Replacements in an antibody Fv modelled against ALBA3

A phenylalanine on a helix of Plasmodium falciparum endonuclease ALBA3 marked the site, a hydrophobic patch bordered by arginines. The binder was an antibody Fv. All structures and binding effects here, however plausible, were computed rather than measured.

Target: MASTEEVSQERSENSIQVSMTKKPTFYARIGKRMFTGNEEKNPFDEVIITGLGNATKIAIGAASIMEKEDIGQIVKVQTAYFSSDRINRRIPKITIVLKKHPDFVAN

Starting design: VH: EVQLVESGAEVKKPGSSVKVSCKASGYRFSFYIIHWVRQAPGQGLEWMGGILAILDETYYAQKFQGRVTITADESTSTAYMELSSLRSEDTAVYYCARLDVSGDDGLDVWGQGTTVTVSS VL: QSALTQPASVSGSLGQSVTISCTGTSSDVGRYDVKSWYQQHPGKAPNLMIYETDRASGVSNRFSGSKSGNTASLTISGLQAEDEADYYCSSNPNSESVVFGGGTKLTVL

The predicted pose of the binder on its target:
Amino acid sequence: MASTEEVSQERSENSIQVSMTKKPTFYARIGKRMFTGNEEKNPFDEVIITGLGNATKIAIGAASIMEKEDIGQIVKVQTAYFSSDRINRRIPKITIVLKKHPDFVAN
Amino acid sequence: EVQLVESGAEVKKPGSSVKVSCKASGYRFSFYIIHWVRQAPGQGLEWMGGILAILDETYYAQKFQGRVTITADESTSTAYMELSSLRSEDTAVYYCARLDVSGDDGLDVWGQGTTVTVSS
Amino acid sequence: QSALTQPASVSGSLGQSVTISCTGTSSDVGRYDVKSWYQQHPGKAPNLMIYETDRASGVSNRFSGSKSGNTASLTISGLQAEDEADYYCSSNPNSESVVFGGGTKLTVL
């Protein structure tokens, strides 16, 4: 049976769910800021990027930019199919976990 | 409880400025664009601009470029909209509303509105 | 001229259905797809009713949204007195801006 534990992780503070309406560079900039932090918020050690359906390419693009620019290192890529009562078919989902690059600025 | 609470009504003279605040609670403020939308009496909704605090980016409607300044303070989860060189045509209710950058959900939470009256 | 065109007013009797249309301007970029519908009662802030074609949380199933080409439609079935309000469609022509239609006043007879 599907575990109820997975539902509690949908909107974690260190996650970004991407959409088709924005470019991969947009989400890469957000991921960078999550690794940077600010005076009020500690930087995250990991960033999670997710994409559903056609947005999977945006998620991949954002993660690829972050790795190419030495912002993060991809440590896990997971693919699955998402389905719900509203959707009469299976939708691809990608989940990409990045760890802060060891040479990333100020941390 | 997710909320946006705006500052109180203001009466201003032509040529002055007004600064409206929008305090957020119950969610991750920095990951939402706070949009500002005004409505003159008997008129429709008019977008003015917005701010995305996590990227420190502001967006302005062309009509208001040069007169509106939108800022945010992450430590207090508060966005501000300042409109300068006020005219009688700026009499309106000013709303803030949020838009989630982690997904497209529409403007799902609105402030209660701030009435600004510009009269001589 | 507004990029989103709505009728200025519509009316219907209690228990009937009405449909409010919203048509985006066709352009080189094709970015004026209607994304959402808002209901506004007098003196109140707008309230999100429909995103894309899905109802927002807590919205009655009497409200439904549909799209065909550059035209989106909001249909309200089983009209009730409290449905009397202004209705706005909205689009995000680029990812950081918002455009509203001119609004439609719904009168329940």

Numbering ran sequentially along each chain; below, binder residues are marked heavy or light, and unmarked residues are the target's. At the start, heavy L52, L55 and V101 surrounded that phenylalanine, target F26. Heavy E57 formed a salt bridge with R29, and heavy R28 hydrogen-bonded to the backbone of S12 and E13. Each step began from the best design so far, the parent sequence.

Step 1 made heavy D104S with light N94V, and the predicted grip on the target tightened slightly. Heavy 104 lost its hydrogen bond to S19, and light 94 had no stable contact before or after, so the contacts did not explain the gain. Both replacements were carried forward.

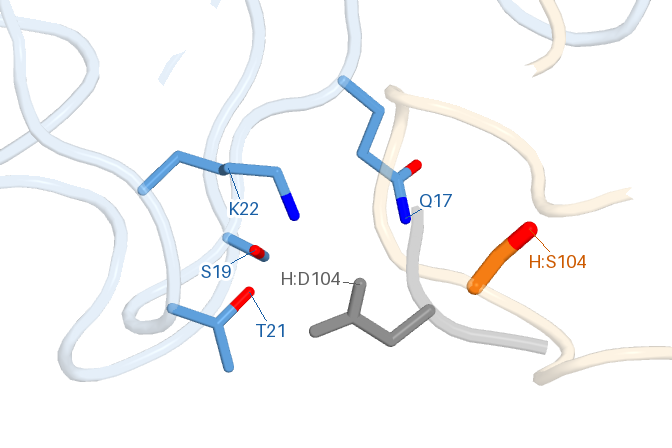
Heavy D104S with target Q17, S19, T21 and K22, the old side chain gray, the new one orange and target residues blue. Each close-up shows one of several predicted models, with close polar atoms joined by dashes; a bond that most other predictions lack is treated as absent in the text.

In step 2, heavy D56Y/E57Y with light E96D was a setback for predicted binding. The Fv adopted a different pose. Heavy Y57 only grazed G53, T56 and P92, heavy 56 left R33, and light 96 left K22 and F26. Losing the R29 salt bridge, and negative charge generally beside the arginines, was a plausible cause. The parent sequence stayed.

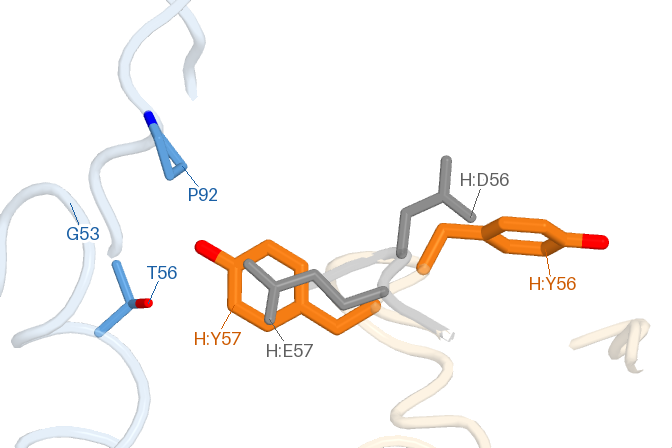
Heavy D56Y/E57Y with target G53, T56 and P92, the old binder overlaid on the new pose.

Modelled binding after heavy R28Y/G103N, step 3, was worse than that of the parent sequence, which was retained. The tyrosine lay against E13 and K41 but lacked the arginine's hydrogen bonds to the target backbone, and heavy L55 lost its backbone bond to R33. A new bond from heavy N103 to Q17 and extra packing by heavy F31 apparently did not compensate.

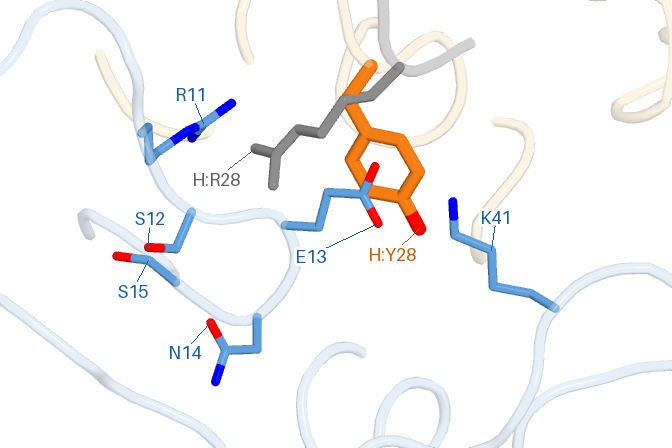
Heavy R28Y with target S12, E13 and K41.

With heavy F31L/V101L/G103T in step 4, the binder was predicted to bind more tightly. Heavy L31 still met M34. In a shifted pose, heavy 101 traded its F26 and Y27 contacts for a backbone-to-backbone hydrogen bond with Q17, to which heavy T103 and S104 also bonded. Light N92 reached T21 and light V94 reached K22, while heavy L55 lost its R33 bond. Anchoring at the Q17 strand probably helped, although no replacement was isolated. All three were kept.

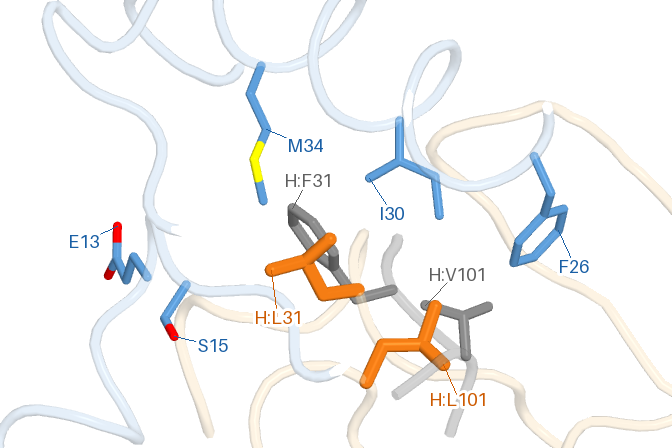
Heavy F31L/V101L with target F26, I30 and M34.

Step 5 made light D54N/V94N/S97T, and the modelled grip loosened. Light 54 left I87, light 94 left K22, and light 97 still had no lasting contact. The pose shifted and heavy 101, 103 and 104 lost their Q17 bonds, perhaps outweighing new backbone bonds from heavy R28. The variant was dropped.

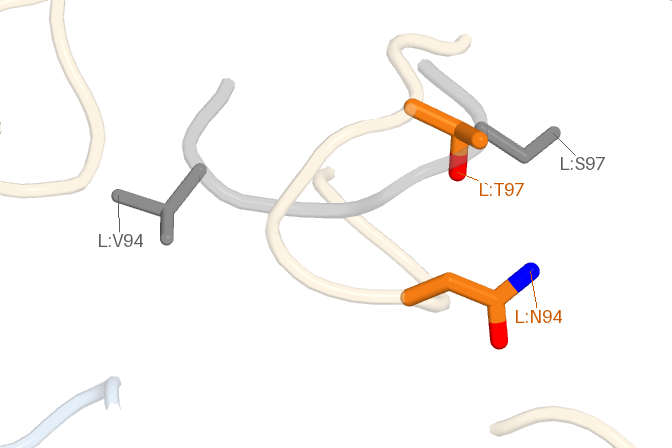
Light V94N/S97T, the old binder overlaid on the new pose.

Introduced in step 6, heavy L52V/I54D/L55W was a large setback for predicted binding and was discarded. The Fv could no longer be placed reliably. The original aliphatic side chains had covered F26, R29, I30 and R33, and shortening one, charging another and enlarging the third probably spoiled that fit to the helix.

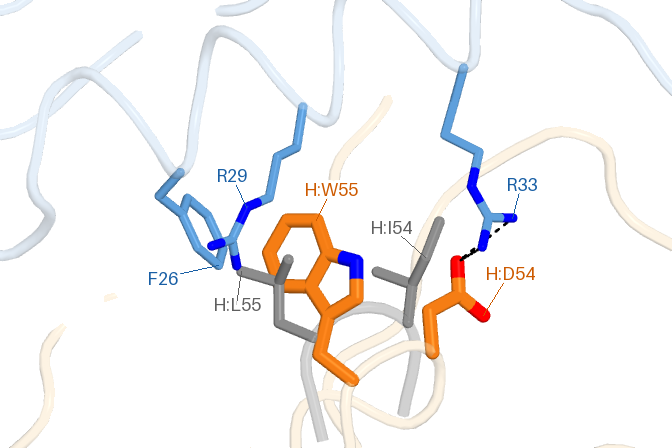
Heavy I54D/L55W with target F26, R29 and R33, the old binder overlaid on the new pose.

After heavy Y27Q/R28S in step 7, computed binding was far worse than that of the parent sequence, which stayed. No trustworthy pose emerged. Heavy R28 had lain along R11 and E13 and bonded to the R11 backbone, a reach that serine presumably lacked. Heavy Y27 had bonded to K41 through its backbone, so its ring may instead have supported the loop.

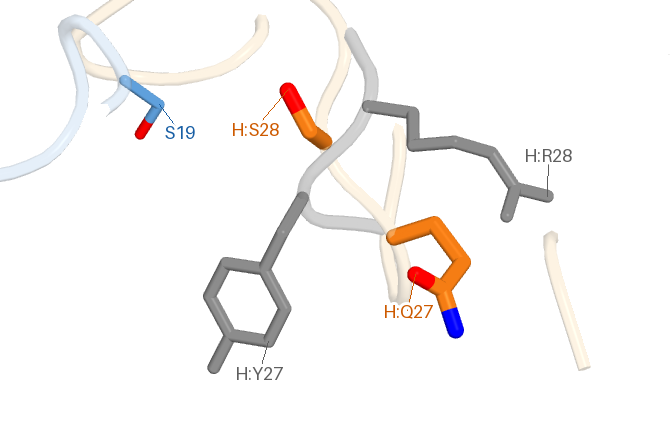
Heavy Y27Q/R28S with target S19, the old binder overlaid on the new pose.

Once step 8 installed heavy S102N and light V94N, the binder was expected to bind far more loosely. Heavy 102 moved from S15 to bond with Q17 and S19, but the pose shifted: heavy L101 lost its Q17 bond, heavy I54 its packing against R33, and light 94 its K22 contact. The new bonds seemed a poor exchange, and neither replacement was kept.

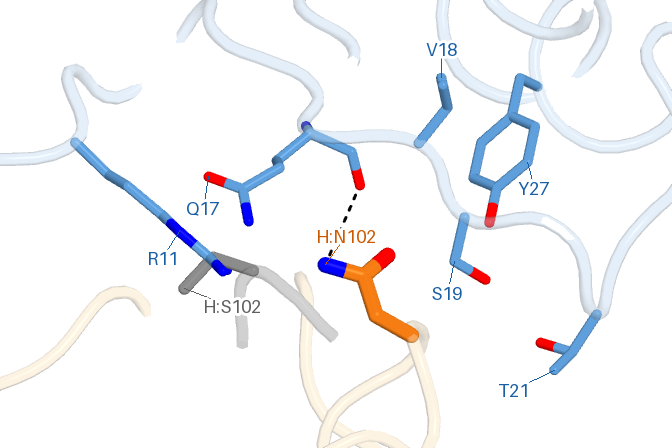
Heavy S102N with target Q17, V18 and S19, the old binder overlaid on the new pose.

Step 9 made heavy L101V/D105Y with light V94N, and the predicted grip neither tightened nor loosened appreciably. The pose shifted, the Q17 bonds and light 94's K22 contact disappeared, and heavy Y105 found no partner. However, heavy V101 regained F26 and Y27, and heavy R28 bonded to the E13 and S15 backbone, which may have offset the losses. The parent sequence stayed.

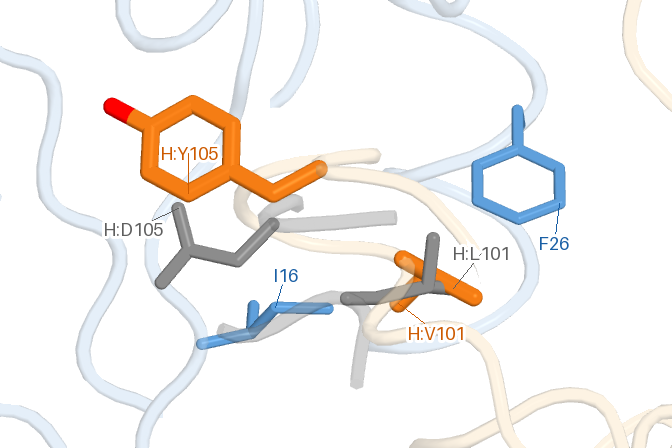
Heavy L101V/D105Y with target I16 and F26, the old binder overlaid on the new pose.

In step 10, heavy A53S with light D54N/E96D was an improvement for predicted binding. Heavy S53 made no stable contact, light 54 exchanged I87 for a faint touch on R86, and light 96 lost its salt bridge to K22. The benefit therefore looked indirect: heavy D56 gained a salt bridge with R33, and light N92 a hydrogen bond to S19. This became the parent sequence.

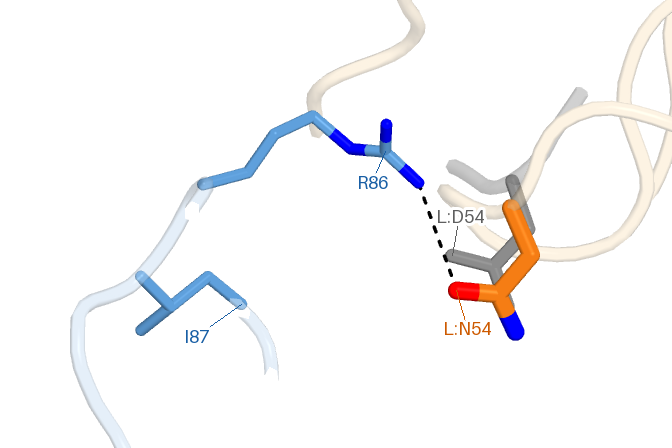
Light D54N with target R86 and I87.

Modelled binding after step 11, heavy L101Q/S104L with light V94Q, was far worse than that of the parent sequence, and the variant was dropped. The two heavy positions had bonded to Q17, and light V94 had rested against S19 and K22. Reversing polar and nonpolar character at each may have unsettled both loops, but the pose was too uncertain to tell.

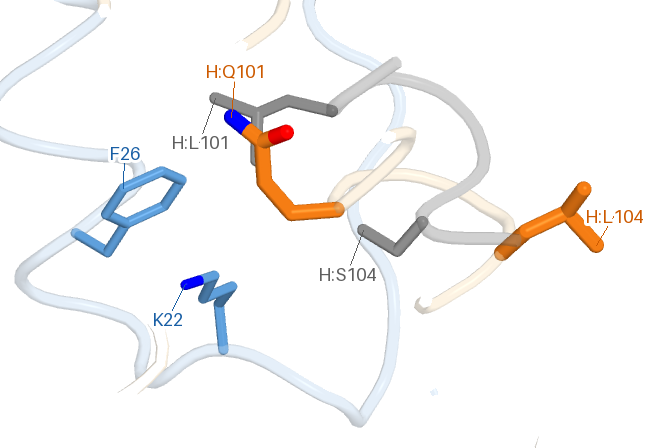
Heavy L101Q/S104L with target K22 and F26, the old binder overlaid on the new pose.

With heavy R28N/G106S in step 12, the binder was predicted to bind far more loosely. Heavy N28 bonded to K41 and the E13 backbone but lacked the arginine's packing against S12 and E13. Heavy 106 had no lasting contact either way, though losing glycine could have constrained its loop. The shifted pose broke the Q17 bonds of heavy L101 and T103 and put heavy D73 near the like-charged E40. The parent sequence stayed.

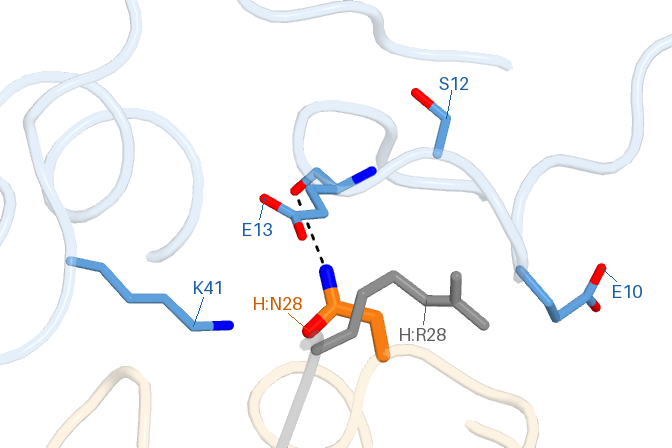
Heavy R28N with target E10, S12, E13 and K41.

Step 13 made heavy Y27T/S102D, and the computed grip loosened greatly. No dependable pose remained. The small heavy S102 had sat against S12 and S15, where a charge may have been unwelcome, but the loss of the heavy Y27 ring could equally have mattered. Neither replacement was kept.

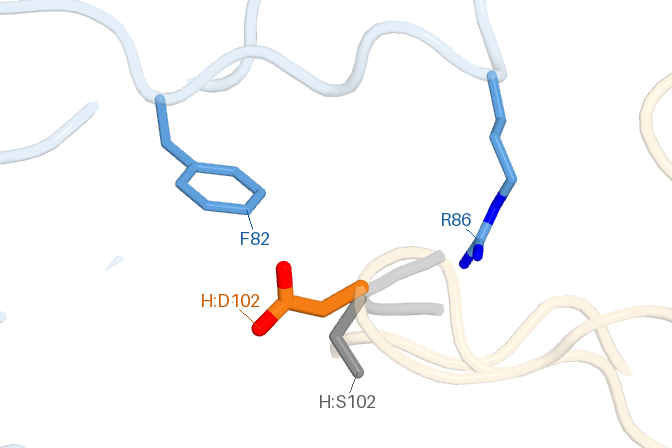
Heavy S102D with target F82 and R86, the old binder overlaid on the new pose.

Introduced in step 14, heavy E57I with light S95W was a setback for modelled binding and was discarded. In a different pose, heavy 57 met P92 instead of pairing with R29, and light 95 brushed K57 instead of T21 and K22. As in step 2, this suggested that the R29 salt bridge helped orient the Fv.

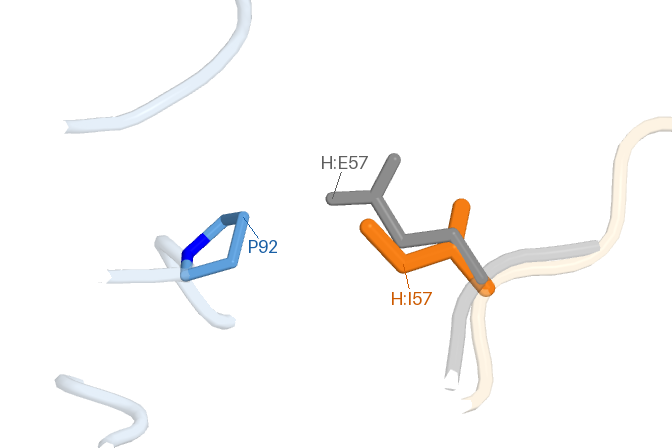
Heavy E57I with target P92, the old binder overlaid on the new pose.

After heavy L99F/D105T in step 15, predicted binding was better than that of the parent sequence. Neither new residue held a stable contact, and heavy D105 had only skimmed Q17. Nearby, heavy L101 gained packing against F26 and heavy S104 against Q17, while light V94 exchanged S19 for T21. The replacements may have acted through loop shape, and both were kept.

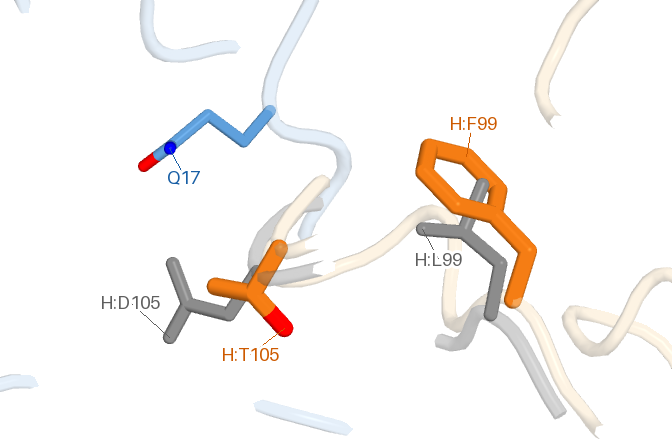
Heavy L99F/D105T with target Q17.

Once step 16 installed heavy L101A/S102F and light V94N, the binder was expected to bind far more loosely. It had no reliable placement. Heavy L101 and light V94 had both met F26, so removing those nonpolar side chains, while adding a bulky ring beside the Q17 strand, plausibly disrupted the fit. The variant was dropped.

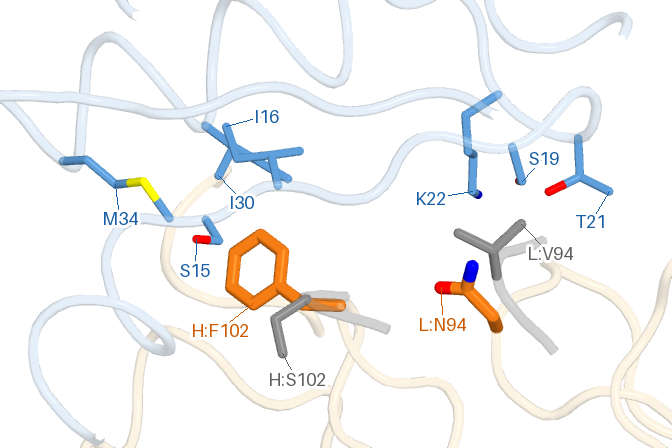
Heavy S102F and light V94N with target S15, I16, T21 and K22.

The best design came from step 15 and was predicted to bind far better than the start, with a confidently modelled interface. It carried heavy F31L/A53S/L99F/V101L/G103T/D104S/D105T and light D54N/N94V/E96D.

Final design: VH: EVQLVESGAEVKKPGSSVKVSCKASGYRFSLYIIHWVRQAPGQGLEWMGGILSILDETYYAQKFQGRVTITADESTSTAYMELSSLRSEDTAVYYCARFDLSTSTGLDVWGQGTTVTVSS VL: QSALTQPASVSGSLGQSVTISCTGTSSDVGRYDVKSWYQQHPGKAPNLMIYETNRASGVSNRFSGSKSGNTASLTISGLQAEDEADYYCSSNPVSDSVVFGGGTKLTVL

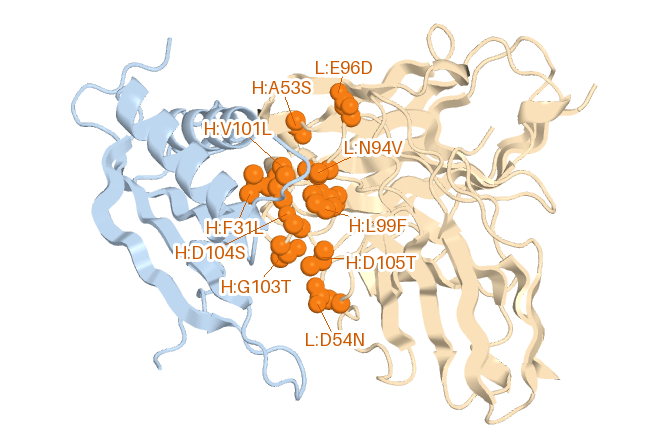
The final complex, target pale blue and binder pale orange, with side chains that differ from the start as orange spheres.

The predictions favored aliphatic side chains over target F26, I30 and M34, supplied by heavy L31, L52, I54, L55 and L101 and by light V94, though that valine was lost without net cost in one combination. They favored acids at heavy 56 and 57 facing R33 and R29, and arginine at heavy 28 beside S12 and E13. Hydrogen bonds completed the interface, from heavy L101, T103 and S104 to Q17, each involving backbone atoms, and from light N92 to S19 and T21.

They disfavored variants that replaced heavy Y27, R28 or E57, put something larger than serine at heavy 102, or brought charge and bulk to heavy 54 and 55. Because replacements always came in groups, these preferences for single positions remained inferences.